Substitutions in an antibody Fv against a Methanobrevibacter DUF4258 protein

The target is a DUF4258 domain-containing protein from Methanobrevibacter: MIFVRDYNIDEAREILKSQDPDNLKIIPHVEERWLERDFKINYTVDCLINKIPLSISKTYYNRFKLIYPHETKPTMDLYVIIEISDDENVSVITVYPEEKKRREHERKRR

The starting Fv, whose residues are marked HC (heavy chain) or LC (light chain) and numbered sequentially along each chain, is: VH: QITLKESGPTLVKPTQTLTLTCTFSGFSLSTSRFAASWIRQPPGKALEWLALILSAGVKRNNPSLKSRLTVTKDTSKNQVVLTMTNMDPVDTATYYCARKSLIRGSDYWGQGTLVTVSS VL: DIQMTQSPSSLSTSVGDRVTITCRASQGIDDDLAWYQQKPGKAPKLLIYEASKLASGVASRFSGSGSGTDFTFTISSLQPEDVATYFCQQNYKTPFTFGQGTKLEIK

Structure prediction before any mutation:
């Protein structure tokens, strides 16, 4: 994919807030995982649009990692990887749980 | 305005294959994250979910109908197609297509088409 | 498959009355339940999603509650235009099964 614009973190946050929940795109791998109940799409979409992430970082050209609390497991976080296209459409690339200890370890290494 | 319309035969003979097309207007199958669903309702009876196809192409069929169902989509025509093999009189029903939100239920439905299976 | 059991199967009551319809799932479905209204000869209309959230443009006299296996749909004050059949549907896992319906009539 060739991008005309490479969004920064502040721009990504504003684009997320403006998204229609029904227009967030998910890729085939994430669609399969949704059907298998591997993650909760409603919580994920609500986090992306309506919540302030615990952390947001840029991992590649127009790709961002967002970290939220897990919905039901207090020792876990929810990691969400997104891509933003030139027309400001958001695609969810992956969603996965991770232990809170990993986020604290990564923060210390900075 | 978002609308859905089912099209196809209204009379089918037993053992024949039914092909129904759902045409979407007011939004694009290529750029949205909505699923397309097929649901049927025999006269006077409950709704039965048949199949879905998700925006990225992932599919699921009702296992009670085994391999009789095939769902495909043609994003260039903004259409979803249901194929159901080996029709039987018990399959007589109104067939609906519906748009299914990943986070909500089925928010837009076609008007439905009655398919009668008879000799 | 997740079985959805709806009750009552039919209900006759008066304008202004409170109407309650229940739906029970054969296994836990979190809050992934929708309620639909269907009038004769028409496609179903979505009223409630995620057990308790009102769909766009739906009157506030309609409400839903519950989670897990037991769900309730309520019309706070029945209006003449509410005569219809009401269905629940689980959206938890495929096949996304429906309840058998509740036919609501006015005395």
């Amino acid at each position: 994919m060739i991008f005309v614009r490479d969004y920064n973190i502040d721009e990504a946050r504003e684009i997320l807030k403006s998204q229609d929940p029904d227009n967030l795109k998910i890729i085939p791998h994430v669609e399969e995982r949704w059907l298998e109940r591997d993650f909760k799409i409603n919580y994920t979409v609500d986090c992306l649009i309506n919540k302030i992430p615990l952390s947001i970082s840029k991992t590649y050209y127009n790709r961002f990692k967002l970290i939220y609390p897990h919905e039901t497991k207090p020792t876990m976080d929810l990691y969400v990887i997104i891509e933003i296209s030139d027309d400001e459409n958001v695609s969810v690339i992956t969603v996965y749980p991770e232990e809170k200890k990993r986020r604290e370890h990564e923060r210390k290494r900075r | 305005q978002i609308t859905l319309k089912e099209s196809g035969p209204t009379l089918v003979k037993p053992t024949q294959t039914l092909t129904l097309t759902c045409t979407f207007s007011g939004f694009s199958l290529s750029t949205s994250r909505f699923a397309a669903s097929w649901i049927r309702q025999p006269p006077g009876k409950a709704l039965e979910w048949l199949a879905l196809i998700l925006s990225a192409g992932v599919k699921r069929n009702n296992p009670s109908l085994k391999s009789r169902l095939t769902v495909t989509k043609d994003t260039s025509k903004n259409q979803v197609v249901l194929t159901m093999t080996n029709m039987d009189p018990v399959d007589t029903a109104t067939y609906y297509c519906a748009r299914k939100s990943l986070i909500r239920g089925s928010d837009y439905w076609g008007q439905g088409t009655l398919v009668t299976v008879s000799s | 498959d997740i079985q959805m059991t709806q009750s009552p199967s039919s209900l006759s009551t008066s304008v202004g009355d409170r109407v309650t319809i229940t739906c029970r799932a054969s296994q836990g479905i979190d809050d992934d339940l929708a309620w639909y209204q269907q009038k004769p000869g028409k496609a179903p209309k979505l009223l409630i999603y995620e057990a308790s959230k009102l769909a766009s443009g739906v009157a506030s006299r309609f409400s839903g509650s519950g989670s897990g296996t037991d769900f309730t749909f309520t019309i706070s004050s029945l209006q003449p235009e509410d005569v219809a059949t009401y269905f629940c549907q689980q959206n938890y896992k495929t096949p996304f099964t429906f309840g058998q319906g509740t036919k609501l009539e006015i005395k």

All structures and binding effects described here are computed predictions, not measurements.

The first step is HC p.Arg104Thr, which replaces an arginine salt-bridged to target Asp22. Once it is made, the predicted interaction is about the same, so the parent sequence stands. Threonine only grazes Asp22, while new hydrogen bonds from HC Ser32, HC Arg33 and HC Val58 may offset the lost bridge.

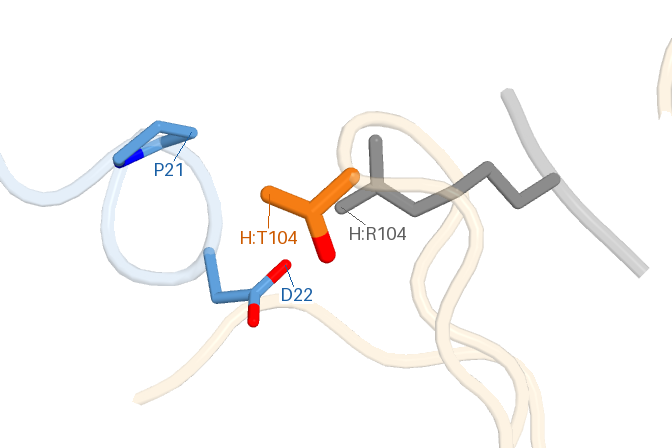
HC p.Arg104Thr, with the old side chain gray, the new one orange and target Pro21 and Asp22 blue. Only one of the repeated predictions is pictured each time, with dashes for its possible hydrogen bonds; the text follows the consensus of the predictions, so the two can differ.

HC p.Arg104Asn replaces the same arginine with an amide. Predicted affinity improves, and this variant becomes the parent sequence. Asparagine makes no lasting target contact. The backbone hydrogen bonds gained by HC Arg33 and HC Val58 also appear with threonine, so the contacts do not explain the gain.

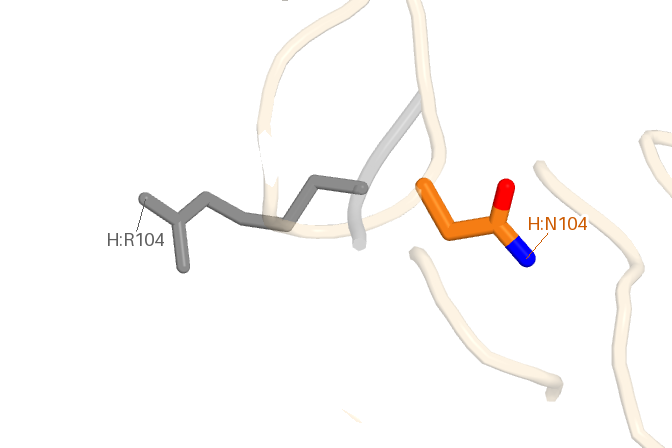
HC p.Arg104Asn, with no target residue near enough to draw.

HC p.Ser55His and HC p.Ala56His alter CDR-H2 residues that hydrogen-bond to target Glu31, the alanine also lying against Ile27 and Pro28. Owing to this pair, the modelled complex weakens greatly, and neither is kept. No reliable pose emerges. The rings probably crowd a closely fitting turn, though either could be responsible.

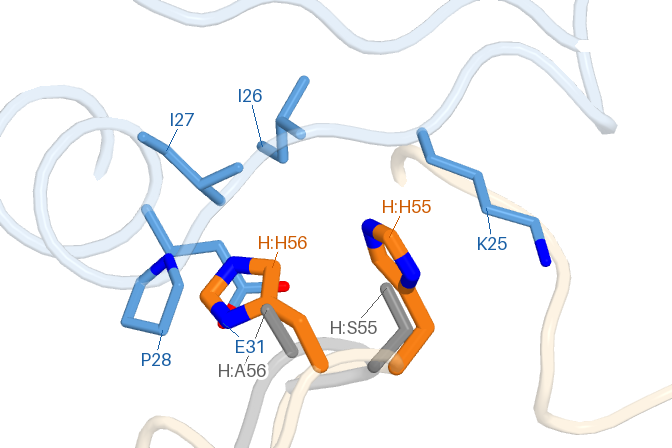
HC p.Ser55His and HC p.Ala56His laid onto the earlier pose, near target Ile27, Pro28 and Glu31.

In CDR-H1, HC p.Arg33Met replaces an arginine that touches target Ile26 and hydrogen-bonds to the backbone of Pro21, Asp22 and Leu24. With it, the predicted association improves, and methionine is carried forward. It nestles among target Asp22, Leu24, Ile26 and Ile41, a largely nonpolar patch that plausibly suits a flexible, uncharged side chain better.

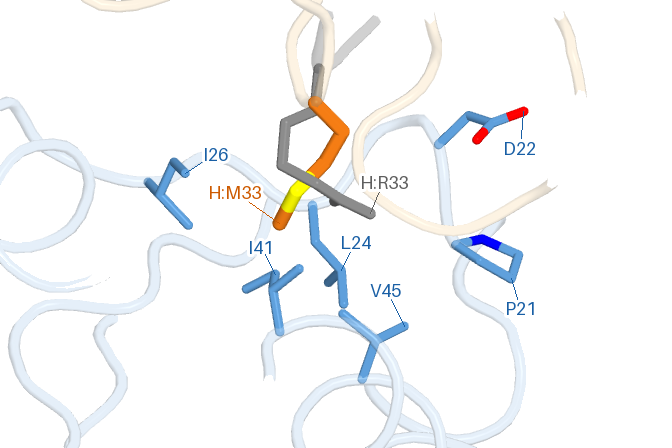
HC p.Arg33Met among target Asp22, Leu24, Ile26 and Ile41.

HC p.Gly57Ser and HC p.Ser101His change residues that merely brush target Glu31 and Asp22, respectively. As far as predicted binding goes, the pair is about neutral and is set aside. Histidine hydrogen-bonds to Asp22 and the new serine stays peripheral. Gains and losses elsewhere may cancel.

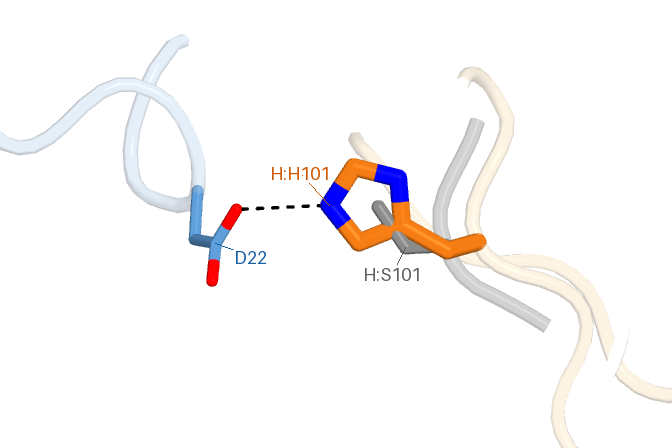
HC p.Ser101His beside target Asp22.

The next step combines HC p.Ile103Leu and HC p.Asn104Arg in CDR-H3. The isoleucine rests on target Pro21, Asp22, Ile41 and Val45, while the asparagine scarcely reaches Asp22. There is reason to expect stronger binding, and both substitutions enter the parent sequence. Leucine keeps the nonpolar contacts and adds packing and a backbone hydrogen bond with target Asn42, while arginine restores the Asp22 salt bridge. A better-seated loop may be the cause, but neither substitution can be credited alone.

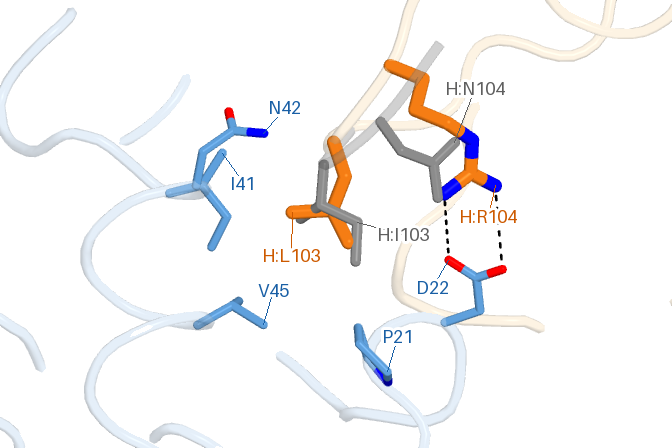
HC p.Ile103Leu and HC p.Asn104Arg with target Pro21, Asp22, Ile41, Asn42 and Val45.

HC p.Arg60Tyr removes a CDR-H2 arginine that pairs with target Glu32 and Glu36 and leans on Leu35. Once it is made, the computed interaction is roughly preserved, and the parent sequence stays. Tyrosine only skims Leu35, and HC Leu52 now meets target Trp34. The salt bridges apparently contribute little net benefit.

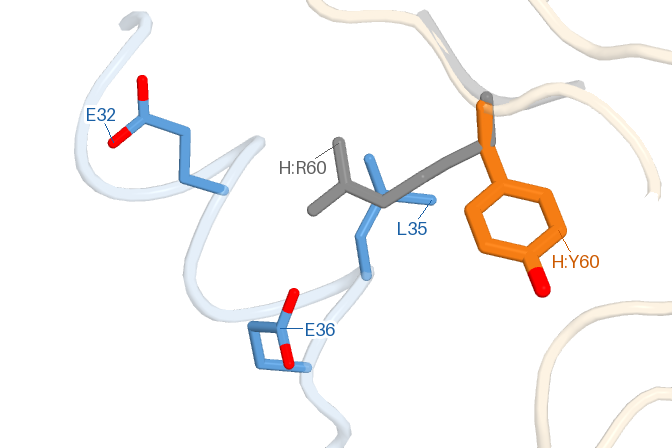
HC p.Arg60Tyr near target Glu32, Leu35 and Glu36.

HC p.Gly57Ser is now paired with HC p.Val58Ile. The glycine hardly meets target Glu31, whereas the valine contacts Pro28, Glu31 and Glu32. Predicted affinity is essentially unaltered, and neither is retained. Serine finds no steady partner and isoleucine touches only Pro28 and Glu32, so the added bulk seems to go unused.

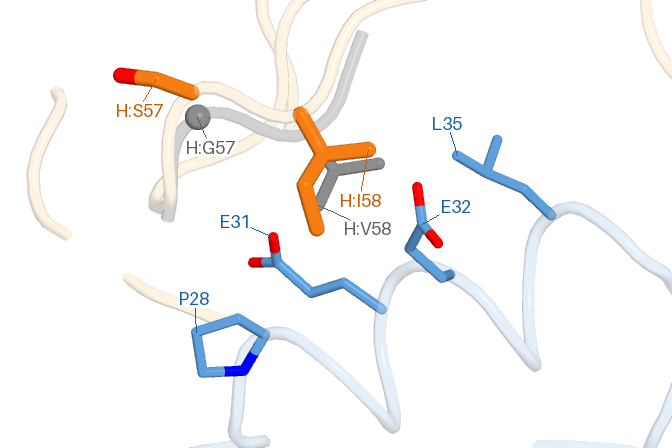
HC p.Gly57Ser and HC p.Val58Ile near target Pro28, Glu31, Glu32 and Leu35.

HC p.Phe34Tyr adds a hydroxyl to a CDR-H1 ring lying against target Asp22. The modelled complex stays much as before, and phenylalanine remains. Tyrosine keeps the packing and hydrogen-bonds to Asp22, perhaps only repaying the cost of stripping water from these polar groups.

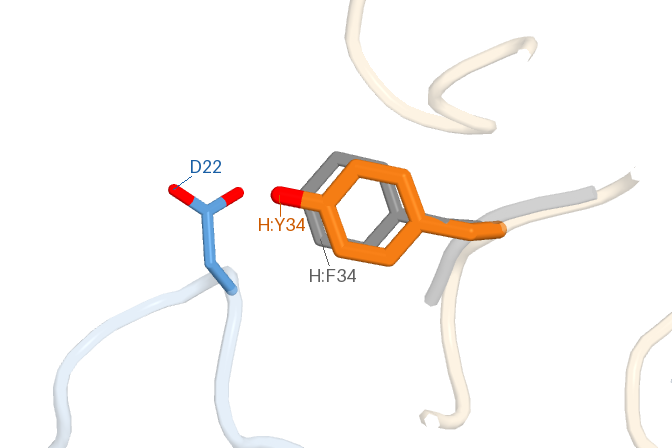
HC p.Phe34Tyr beside target Asp22.

HC p.Arg60Phe again replaces the arginine spanning target Glu32, Leu35 and Glu36. With it, the predicted association seems to hold, leaving the parent sequence unchanged. Phenylalanine rests on Leu35 while HC Leu54 loses its contact there. As with tyrosine, the positive charge appears dispensable.

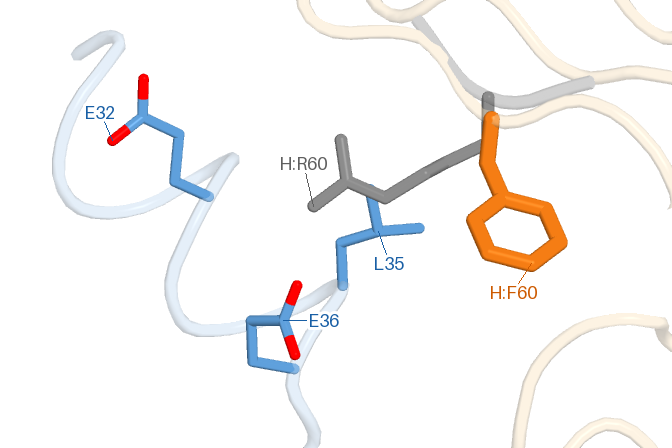
HC p.Arg60Phe near target Glu32, Leu35 and Glu36.

HC p.Arg60Ser shortens that same side chain, alongside LC p.Tyr92Ile in CDR-L3, where tyrosine holds target Arg37 by packing and a backbone hydrogen bond. For computed binding, the pair is about neutral and is not adopted. Serine still touches target Leu35, and isoleucine keeps the backbone bond. The CDR-L1 aspartates lose their bridges to Arg37, suggesting that this charged region tolerates rearrangement.

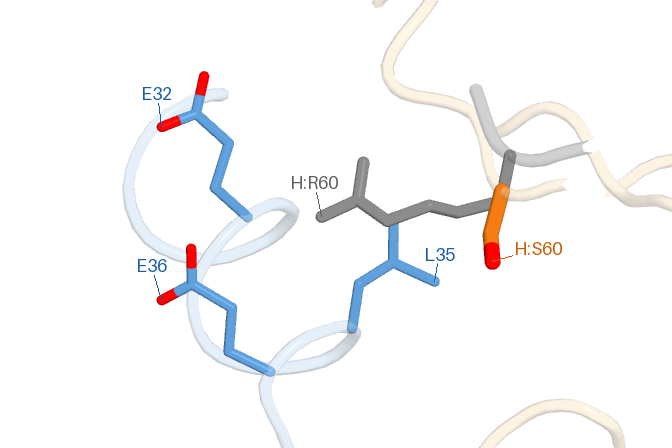
HC p.Arg60Ser near target Glu32, Leu35 and Glu36.

HC p.Val58His and HC p.Lys100Tyr replace the valine against target Pro28, Glu31 and Glu32 and a CDR-H3 lysine against Trp34. Together they are expected to make binding stronger, and both join the parent sequence. Histidine hydrogen-bonds to Glu31 and contacts Pro28, Glu32 and Leu35, while tyrosine and HC Leu52 settle on Trp34. The rings may cover this target helix more fully, although their separate contributions are unknown.

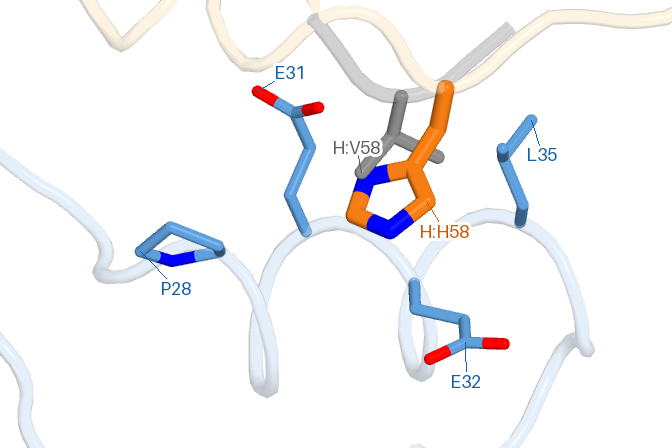
HC p.Val58His with target Pro28, Glu31, Glu32 and Leu35.

HC p.Leu54Trp comes with HC p.Arg60Lys. The CDR-H2 leucine sits on target Glu31, Trp34 and Leu35, and the arginine engages Leu35 and Glu36. Once both are made, the predicted interaction is undermined, and the pair is dropped. Lysine preserves the arginine's contacts. Tryptophan keeps the leucine's and hydrogen-bonds to Glu31, but HC Ser55 loses its backbone bond to that residue. Since HC position 60 tolerates varied side chains, the bulky tryptophan is the likelier cause.

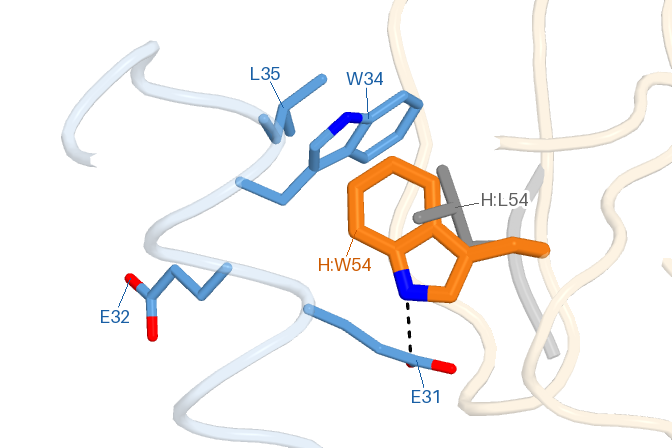
HC p.Leu54Trp with target Glu31, Glu32, Trp34 and Leu35.

HC p.Ala56Gly trims a residue that touches target Pro28 and bonds to Glu31 through its backbone. Computed affinity is little changed, and alanine stays. Glycine gives up the Pro28 contact but keeps the hydrogen bond, suggesting that the methyl group matters little.

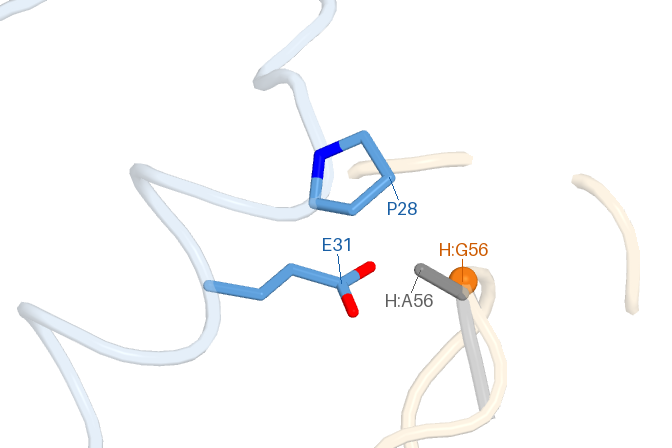
HC p.Ala56Gly beside target Pro28 and Glu31.

HC p.Ser32Tyr and HC p.Phe34Arg alter CDR-H1, where serine touches target Lys25 and hydrogen-bonds to the Ile26 backbone, and phenylalanine covers Asp22. Owing to these substitutions, the modelled complex weakens, so the parent sequence is retained. Tyrosine lies against target Asn23 and Lys25, arginine bonds to the Asp22 backbone, and HC Met33 shifts its contacts. Losing the serine's hydrogen bond or the packing over Asp22 could account for the decline.

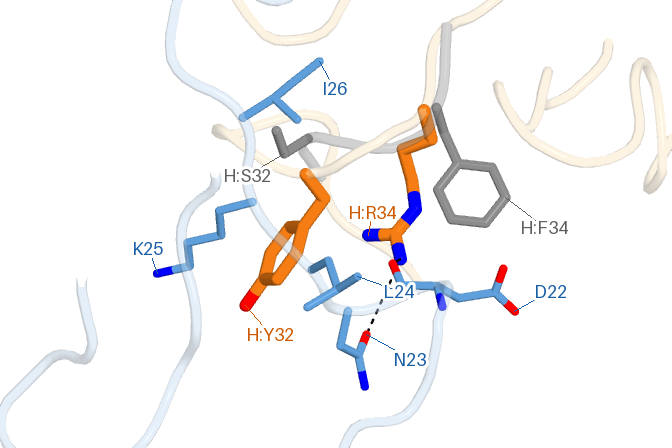
HC p.Ser32Tyr and HC p.Phe34Arg along target Asp22 to Ile26.

LC p.Asp32Glu lengthens a CDR-L1 acid salt-bridged to target Arg37 and Lys40. With it, the predicted association seems to hold, and aspartate is kept. Glutamate still pairs with Arg37 but simply rests against Lys40, so either acid appears to suit this basic patch.

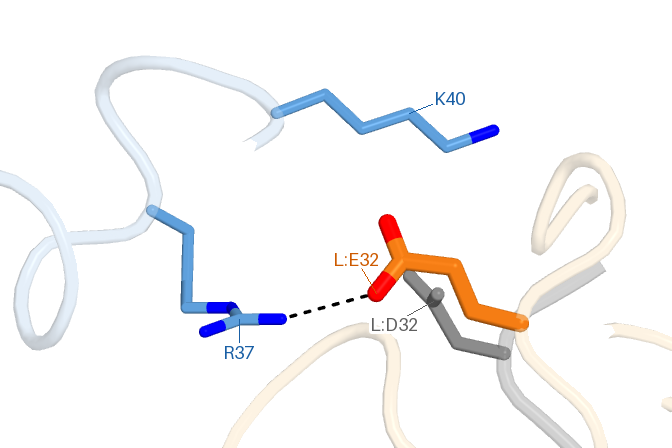
LC p.Asp32Glu with target Arg37 and Lys40.

HC p.His58Asn and HC p.Arg104Lys replace the histidine engaging target Pro28, Glu31, Glu32 and Leu35 and the arginine paired with Asp22. As far as predicted binding goes, the step is about neutral and is not carried forward. Asparagine hydrogen-bonds to Glu31 and the Pro28 backbone, perhaps compensating for lost packing. Lysine holds no stable contact, again suggesting that the Asp22 bridge is optional.

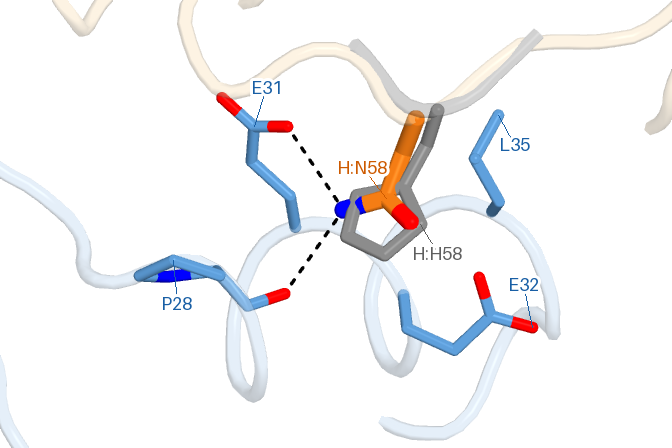
HC p.His58Asn with target Pro28, Glu31, Glu32 and Leu35.

The best design of the series carries HC p.Arg33Met, HC p.Val58His, HC p.Lys100Tyr and HC p.Ile103Leu, with HC Arg104 restored. Its interface is confidently modelled, and it is predicted to bind far better than the starting Fv.

Its sequence is: VH: QITLKESGPTLVKPTQTLTLTCTFSGFSLSTSMFAASWIRQPPGKALEWLALILSAGHKRNNPSLKSRLTVTKDTSKNQVVLTMTNMDPVDTATYYCARYSLLRGSDYWGQGTLVTVSS VL: DIQMTQSPSSLSTSVGDRVTITCRASQGIDDDLAWYQQKPGKAPKLLIYEASKLASGVASRFSGSGSGTDFTFTISSLQPEDVATYFCQQNYKTPFTFGQGTKLEIK

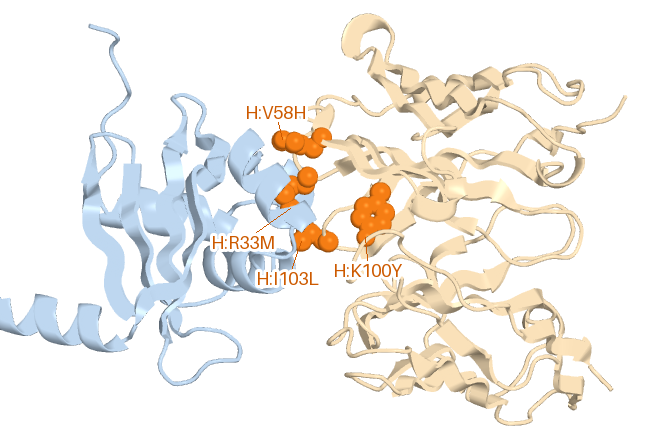
The whole final complex, with the target pale blue, the binder pale orange and side chains that differ from the start as orange spheres.

Against this target, the predictions favor covering nonpolar surface. HC Met33 and HC Leu103 serve the patch formed by target Pro21, Leu24, Ile41 and Val45, while HC Leu52, HC Leu54, HC Tyr100, HC Leu102 and LC Phe96 gather around target Trp34. They also favor hydrogen bonds to target Glu31, from the backbone of small residues at HC positions 55 and 56 and from a polar side chain such as HC His58. Of the retained substitutions, only the methionine shows its benefit in isolation.

Charge pairing appears more negotiable. Acidic LC residues complement target Arg37 and Lys40, but the salt bridges at HC positions 60 and 104 can go without predicted loss. The combinations to avoid are histidines at HC positions 55 and 56 above all, then HC Trp54 with HC Lys60, and HC Tyr32 with HC Arg34. Each adds bulk where the loops already lie close against the target.